# Side-chain replacements in a nanobody directed at the K structural protein

Target, K structural protein: MDLNLKVESFTQDRRDWLGSAHGTDAPVSVTLDVSKFTKATHYPDGYIKSGLPLGKITTGGKYGPYDDTATDGRQTLVGFLFTAQDVDARKVASTSVVGSMLIHCFIREAKLPVAVDAAGKTDVAGRIIFV

Starting nanobody, numbered sequentially rather than by an antibody scheme: QVQLVETGGGSVQAGDSLTLSCAASERIEDIDLMGWYRQVPGKEREPVAALDLEDDKTNYADSVEGRFTISRDNAKNTMYLRMSSLKPEDTAVYYCAAIVLLSPDRPSYYWGQGTQVTVSS

Computed backbone of the complex, before any changes:
């Protein structure tokens, strides 16, 4: 196991979500519920990519992938994952990962790792512009 | 690291025009997305306009569509917001923002310090 890679990852993540001192907005700290993610859809390469659309799970307050068909709160788009999260490997089925989420941003729609439908765009219309 | 400096704010009357500028410390050809937010004290920031610097696609908040125009000048490393038919409800601090997508895994997001726009009726 390469300890240096893990330390660099945590350091970058903490610095990213602490934001800028230039009178700016900062990413929101979130806990991801990995049990709500599917490898083939969300982390085929072993990590969840930045730009993944997120919804808040009502019970417990963790976050998972936006899913318009969900009934646990994820049917409402809240924001987008800011920093990619490693979800590898030998962990038990239900794992929580700390990350950061953007709630004010511009989104290049064609580059999203998972598409956002019209309902999702309406959910964030007061905070986010898609281009 | 990208630094953004907004200029062009000020006090104007309802119906007037004003152009904001956002000078970038890096070549704007190396920036993927730029745009404007605004904030009234005590309220959450709201998006105003966005520009995709790769293909010049734009989009606007409904409240400003048809009145505001976002544009750029690569030679000056500057993005602009031309605001016309200004209303008192456009009064806010206007922030320039930029996104650099070095890779899909590690975006970087930058804000300016803001410039005040005040519209009196």
């Amino acid at each position: 196991m390469d300890l240096n890679l893990k330390v660099e990852s945590f350091t970058q993540d903490r610095r990213d979500w602490l934001g800028s001192a230039h009178g700016t907005d900062a990413p929101v700290s979130v806990t991801l519920d990995v049990s709500k993610f599917t490898k083939a859809t969300h982390y085929p390469d072993g990590y969840i990519k930045s730009g993944l659309p997120l919804g808040k799970i009502t019970t417990g307050g963790k976050y998972g992938p936006y899913d318009d068909t969900a009934t646990d709160g994820r049917q409402t788009l809240v924001g987008f994952l800011f920093t990619a999260q490693d979800v590898d490997a030998r962990k038990v089925a239900s794992t929580s990962v700390v990350g950061s989420m953007l709630i004010h941003c511009f989104i290049r729609e064609a580059k999203l790792p998972v598409a956002v439908d019209a309902a999702g765009k309406t959910d964030v219309a007061g905070r986010i512009i898609f281009v | 690291q990208v630094q953004l400096v907004e200029t062009g704010g000020g006090s104007v009357q309802a119906g007037d025009s004003l152009t904001l500028s956002c000078a970038a410390s890096e070549r704007i050809e190396d920036i993927d997305l730029m745009g404007w937010y605004r904030q009234v004290p005590g309220k959450e920031r709201e998006p105003v306009a966005a520009l995709d610097l790769e293909d010049d696609k734009t989009n606007y908040a409904d409240s400003v569509e048809g009145r505001f125009t976002i544009s750029r000048d690569n030679a000056k490393n500057t993005m602009y917001l031309r605001m016309s038919s200004l209303k008192p409800e456009d009064t806010a601090v206007y922030y320039c923002a930029a996104i650099v997508l070095l890779s899909p895994d590690r975006p970087s997001y930058y804000w300016g310090q803001g410039t005040q726009v005040t519209v009196s009726s």

All structures and effects on binding were computed, and none was tested experimentally.

## 1. Positions 52, 101 and 105

With Asp52→Ser, Leu101→Gly and Asp105→Phe, predicted binding came out far weaker than for the parent, the starting nanobody. No reliable pose emerged. Asp52 had formed a salt bridge with target Arg108, which Leu101 grazed, and Asp105 had hydrogen-bonded to target Tyr47. Removing both carboxylates may have been costly.

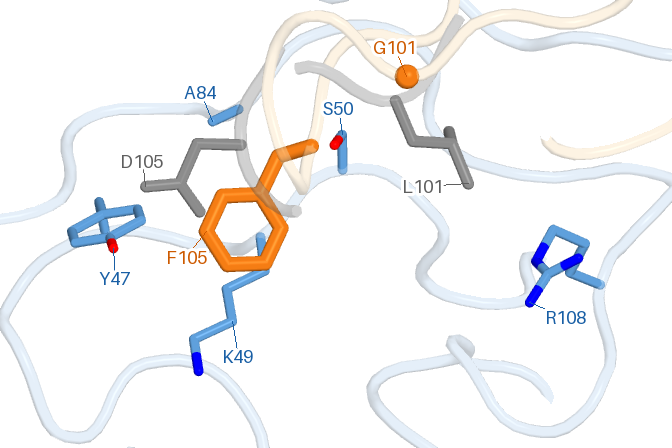
Asp105→Phe and Leu101→Gly near target Tyr47, Ala84 and Arg108, with old side chains gray, new ones orange and target residues blue. The close-ups each come from a single predicted structure, whose polar contacts are dashed; the description keeps to bonds found in a majority of the models.

## 2. Positions 35, 50 and 54

Applied together, Gly35→Tyr, Ala50→Gln and Glu54→Tyr were predicted to be highly detrimental to binding. The complex could not be modelled confidently. Gly35 and Ala50 had lain by target Phe106, where larger residues may not fit, and tyrosine could not reproduce the salt bridge from Glu54 to target Arg108.

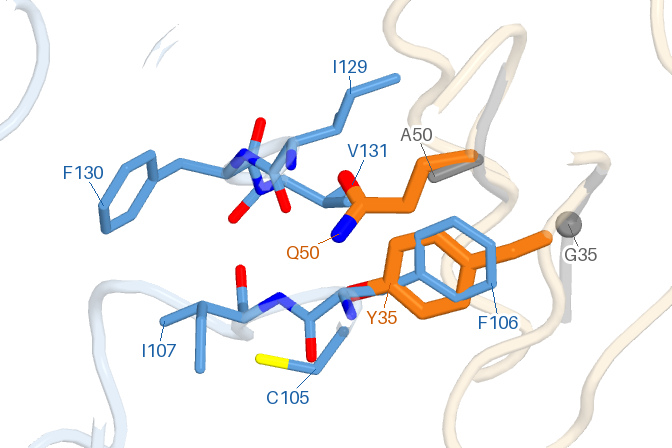
Ala50→Gln and Gly35→Tyr, laid onto the parent's pose, near target Phe106 and Ile129.

## 3. Positions 35, 97 and 109

After Gly35→Thr, Ala97→Pro and Tyr109→Trp, the expected affinity was much lower. The binder's placement was uncertain. Ala97 had touched target Phe106, while Tyr109 had rested against target Phe82 and Leu102 and hydrogen-bonded to the target's His104 backbone. Crowding or a proline-distorted strand could have been responsible.

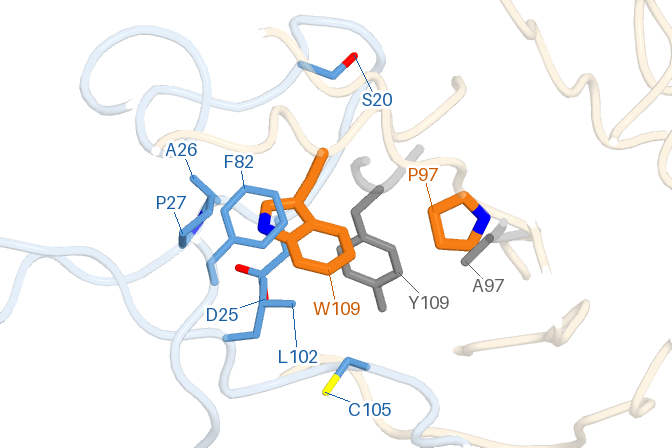
Tyr109→Trp and Ala97→Pro, laid onto the parent's pose, near target Phe82, Leu102 and Cys105.

## 4. Positions 33, 99 and 108

Leu33→Val, Ile99→Thr and Ser108→Glu were examined next. Modelled binding was enhanced, and this candidate became the parent.

The pose shifted. Leu33 and Ile99 had both leaned on target Phe106; now Val33 met target Gly19 and Arg108, and Thr99 hydrogen-bonded to that glycine's backbone. Framework Tyr37 gained a hydrogen bond to target Ser20, while binder Asp32 lost its salt bridge to target Arg108. Binder position 108 made no steady contact before or after. The smaller side chains may have made room for the target loop around Gly19.

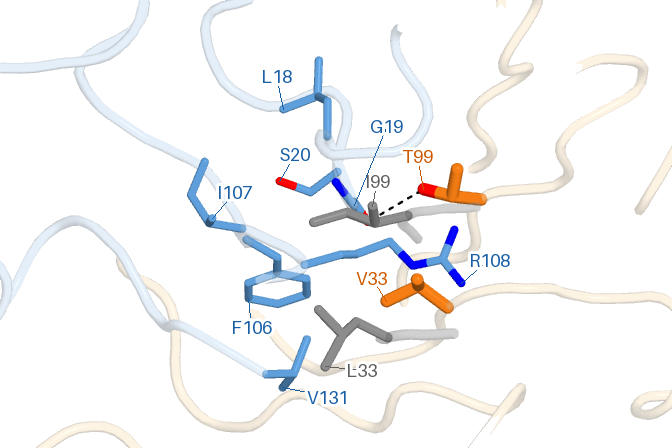
Leu33→Val and Ile99→Thr near target Gly19, Phe106 and Arg108.

## 5. Positions 32, 52, 58 and 104

With Asp32→Tyr, Asp52→Val, Thr58→Ala and Pro104→Met, computed binding came out weaker than for the parent. Tyr32 gained hydrogen bonds to target Asp16 and Arg108, and position 58 remained peripheral. However, Met104 lacked the proline's backbone bonds to target Arg15 and Asp16, bonding to target Arg14 instead. Binder residues 52, 54 and 57 also lost their salt bridges, which probably outweighed the gains.

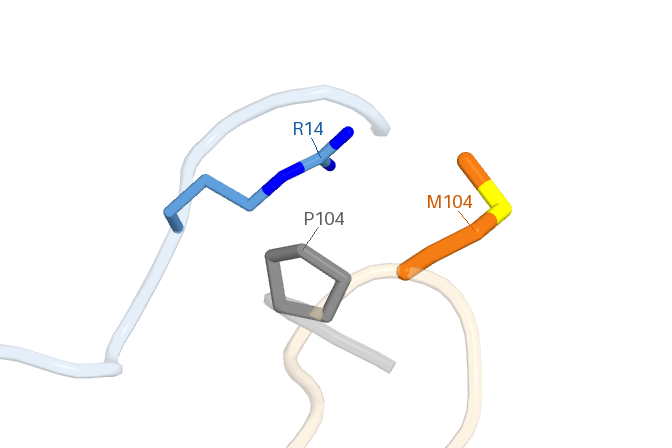
Pro104→Met beside target Arg14, with the parent laid onto the new pose.

## 6. Positions 35, 57, 58 and 104

The combination of Gly35→Arg, Lys57→Gln, Thr58→Lys and Pro104→Leu was predicted to harm binding severely. No dependable pose was found. Lys57 had paired with target Glu109, and Pro104 had lain along target Arg14 to Asp16. Every enlargement of Gly35 had now accompanied a large loss, suggesting limited space, although none was tested alone.

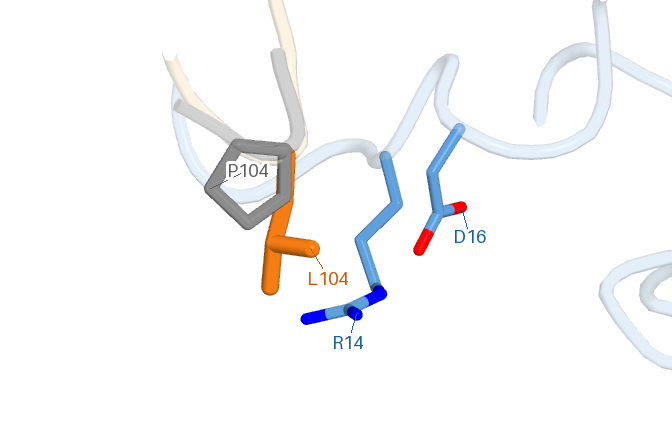
Pro104→Leu, laid onto the parent's pose, near target Arg14 and Asp16.

## 7. Positions 105 and 109

After Asp105→Tyr and Tyr109→Leu, the predicted affinity was higher, and both were carried forward. Asp105 had only brushed the target, whereas Tyr105 lay against target Gln12, Asp13 and Arg14. Leu109 kept contact with target Ser20 and Ala21 but not Leu18. The added surface at position 105, and removal of a negative charge near target Asp13, plausibly explained the gain.

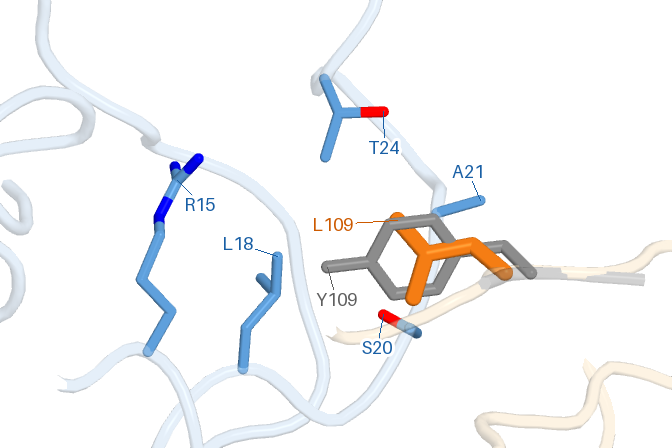
Tyr109→Leu near target Leu18, Ser20 and Ala21.

## 8. Positions 57, 59 and 105

Lys57→Arg, Asn59→Arg and Tyr105→Ala greatly diminished modelled binding. The pose moved, and Ala105 retained none of the tyrosine's contacts. Arg57 bonded to the backbone of target Val131 instead of pairing with target Glu109, and Arg59 lost the asparagine's bond to the backbone of target Phe130. Two separate regions of the interface thus appeared to loosen.

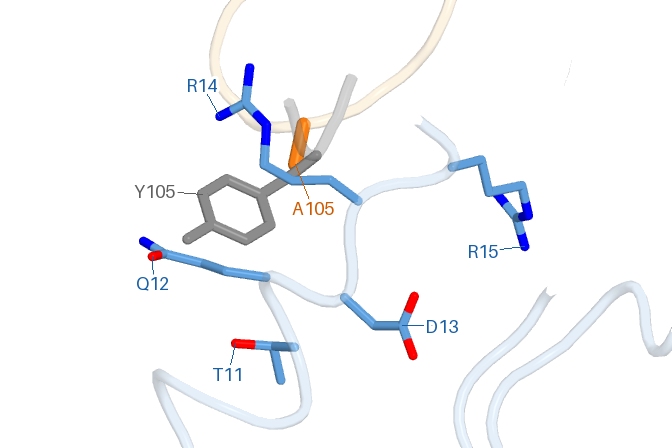
Tyr105→Ala near target Gln12, Asp13 and Arg14.

## 9. Positions 32 and 107

With Asp32→Ile and Pro107→Asp, predicted binding came out far weaker than for the parent. The model gave no trustworthy arrangement. Asp32 had scarcely reached target Arg108, but Pro107 had rested on target Arg15 and Leu18. A carboxylate may have suited that partly nonpolar surface poorly, despite the nearby arginine.

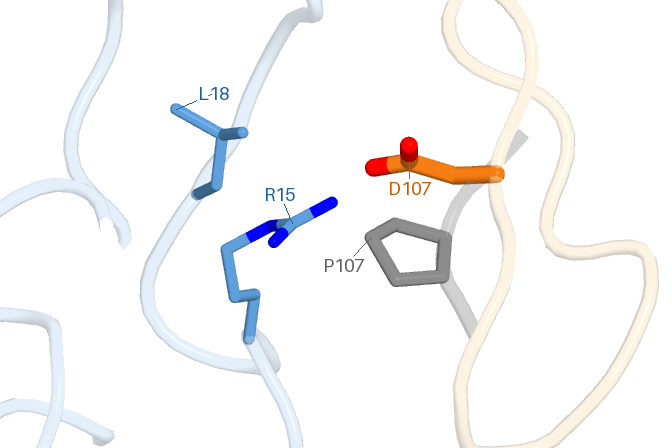
Pro107→Asp near target Arg15 and Leu18.

## 10. Positions 54, 105 and 109

Together, Glu54→Asp, Tyr105→Lys and Leu109→His were predicted to be detrimental to binding. Asp54 kept the salt bridge to target Arg108 but not to Lys111, and His109 added contact with target Leu18. Lys105 only grazed target Arg14, and neighbouring Pro104 lost its backbone bonds to the target. A positive charge in place of the ring probably disfavoured this arginine-bearing stretch.

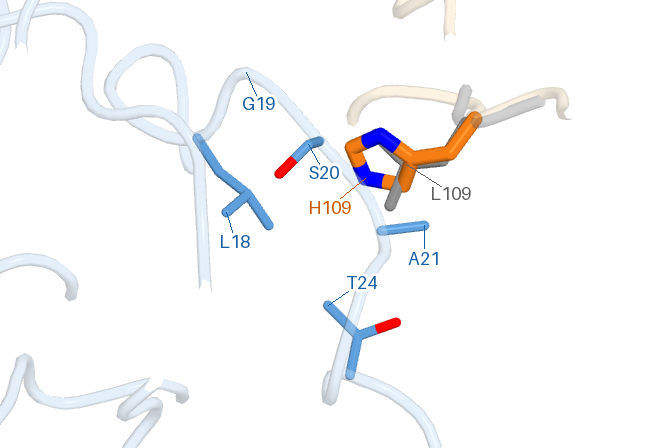
Leu109→His near target Leu18, Ser20 and Ala21.

## 11. Positions 29, 55, 107 and 109

After Glu29→Asp, Asp55→Thr, Pro107→Val and Leu109→Phe, the expected affinity was higher, and all four entered the parent.

Positions 29 and 55 had no steady target contact in either form. Val107 kept target Arg15 but released Leu18, which Phe109 now covered along with target Ser20, Ala21 and Thr24. Tyr105 additionally reached target Thr11 and hydrogen-bonded to target Arg14. The phenyl ring may have filled its site better than leucine, though its contribution was not isolated.

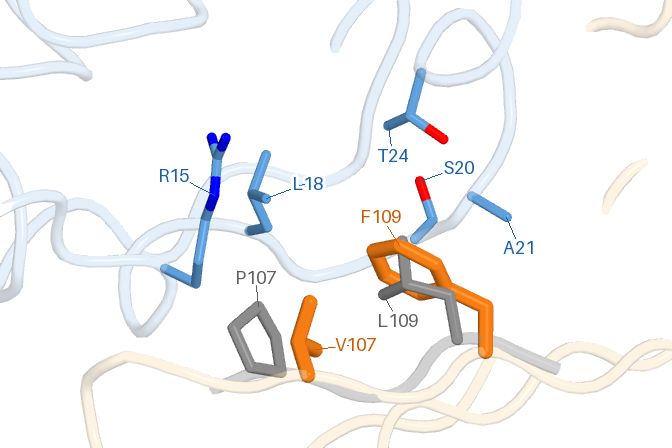
Leu109→Phe and Pro107→Val near target Arg15, Leu18, Ala21 and Thr24.

## 12. Positions 54, 104 and 106

Glu54→Leu, Pro104→Met and Arg106→Ser were examined together. Computed binding was sharply diminished. Leu54 lost the salt bridges to target Arg108 and Lys111, while Met104 preserved the backbone bonds and position 106 stayed marginal. Elsewhere, framework Glu44 lost its hydrogen bond to target His22, and Tyr105 its contact with target Thr11. These losses may have acted jointly.

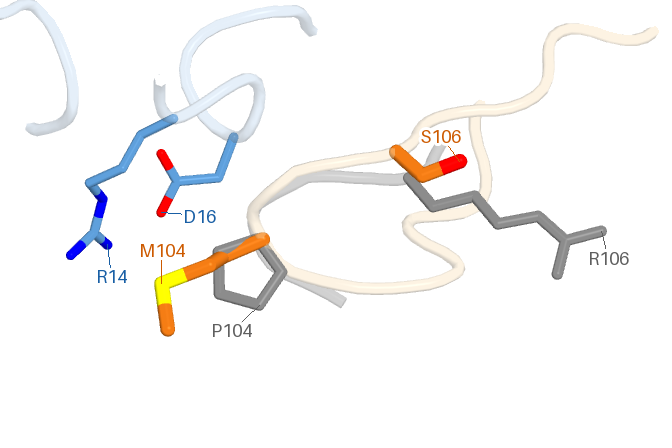
Pro104→Met and Arg106→Ser near target Arg14 and Asp16.

## 13. Positions 54 and 101

With Glu54→Asp and Leu101→Ile, predicted binding came out about equal to that of the parent, which was retained. Ile101 touched target Asp16 as leucine had. Asp54 made no steady contact, and Tyr105 lost its hydrogen bond to target Arg14. The salt bridges of Glu54 therefore seemed dispensable here, so their loss alone was unlikely to explain the previous result.

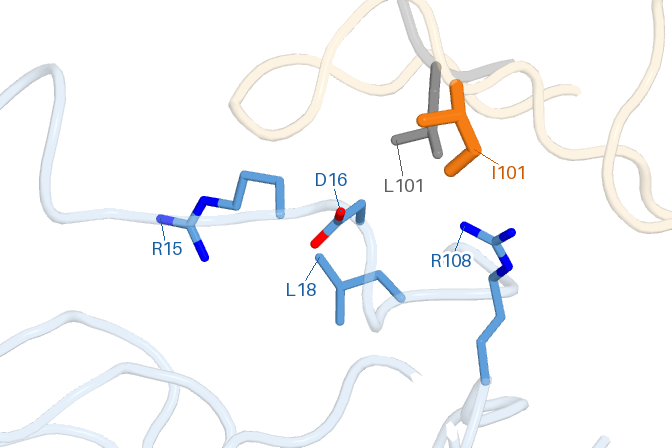
Leu101→Ile near target Arg15, Asp16 and Leu18.

## 14. Positions 32, 50 and 105

Asp32→Glu, Ala50→Leu and Tyr105→Leu were predicted to be strongly detrimental to binding. No credible complex was obtained. Asp32 had been peripheral, but leucine may have crowded target Phe106 at position 50, and at 105 it lacked the tyrosine's ring and hydroxyl group for engaging target Thr11 to Arg14.

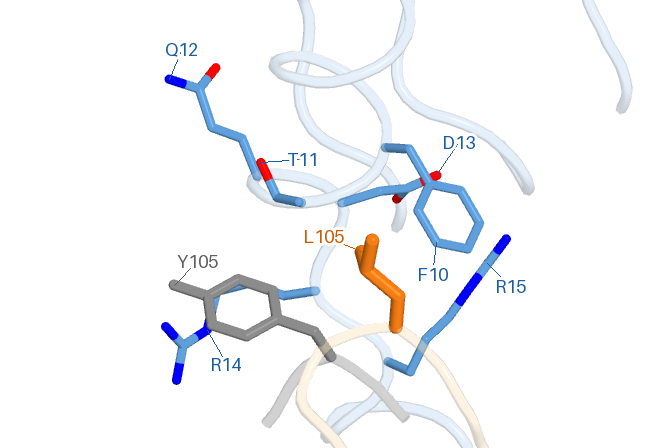
Tyr105→Leu, laid onto the parent's pose, near target Thr11 to Arg14.

## 15. Positions 50, 54, 59 and 109

After Ala50→Trp, Glu54→Thr, Asn59→Leu and Phe109→Trp, the modelled affinity was far lower. The pose was unresolved. Thr54 carried no charge, and the Leu59 side chain could not hydrogen-bond as asparagine can. The tryptophans may have been too bulky against target Phe106 and the loop around target Ala21.

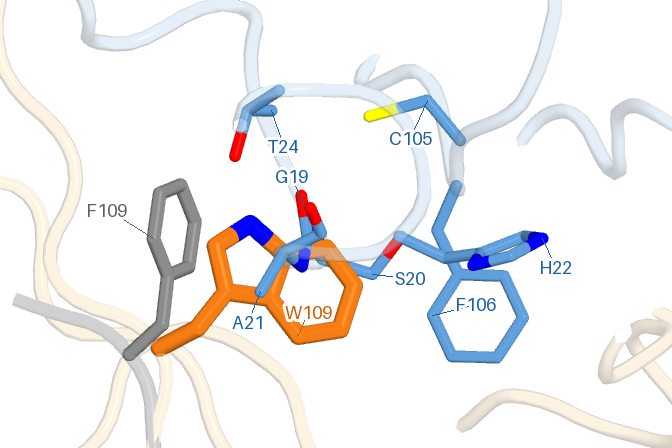
Phe109→Trp, laid onto the parent's pose, near target Ser20, Ala21 and Thr24.

## 16. Positions 58, 99 and 105

Thr58→Pro, Thr99→Asp and Tyr105→Arg greatly diminished predicted binding. No convincing pose remained. Thr58 had only skimmed target Val131, but Thr99 had bonded to the backbone of target Gly19, where a carboxylate might be poorly accommodated. Arg105 would also have brought positive charge beside target Arg14.

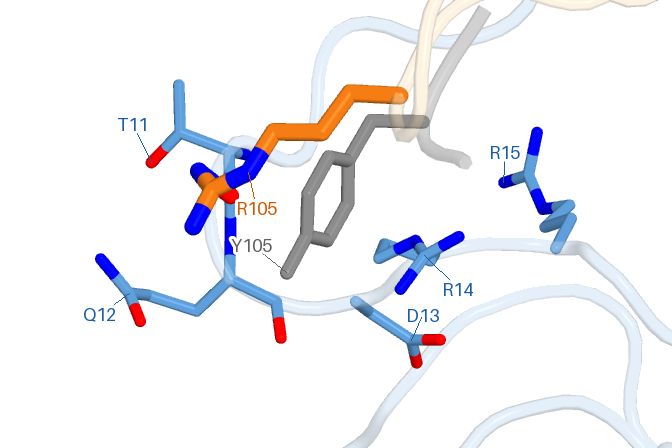
Tyr105→Arg, laid onto the parent's pose, near target Asp13, Arg14 and Arg15.

## What the predictions favored

Candidate 11 was best overall, combining its replacements with those of candidates 4 and 7. Its interface was modelled confidently, and its predicted binding far exceeded that of the starting nanobody.

Final sequence: QVQLVETGGGSVQAGDSLTLSCAASERIDDIDVMGWYRQVPGKEREPVAALDLETDKTNYADSVEGRFTISRDNAKNTMYLRMSSLKPEDTAVYYCAATVLLSPYRVEFYWGQGTQVTVSS

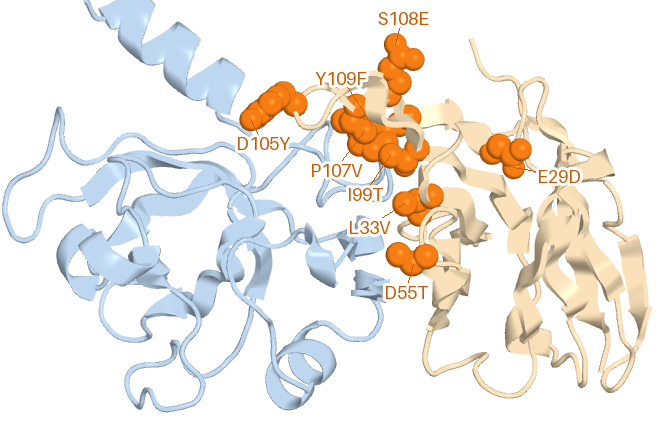
The final complex, with the target pale blue, the binder pale orange and side chains differing from the start as orange spheres.

The predictions favored a binder spanning two target regions. Along target residues 11 to 24, they favored compact Val33 and hydrogen-bonding Thr99 at target Gly19, backbone pairing from Pro104, tyrosine at 105, a small nonpolar residue at 107 and phenylalanine at 109. Framework Tyr37, Glu44 and Arg45 supplied hydrogen bonds to target Ser20 and His22.

In the second region, Pro47 and small Ala50 sat against target Phe106, and Asn59 bonded to the backbone of target Phe130. Asp52 and Lys57 complemented target Arg108 and Glu109, respectively, while position 54 tolerated either acidic residue.

The predictions disfavored enlarging binder Gly35 or Ala50, acids at 99 or 107, small, aliphatic or basic residues at 105, and tryptophan at 109. Because replacements were always combined, each preference remained an inference.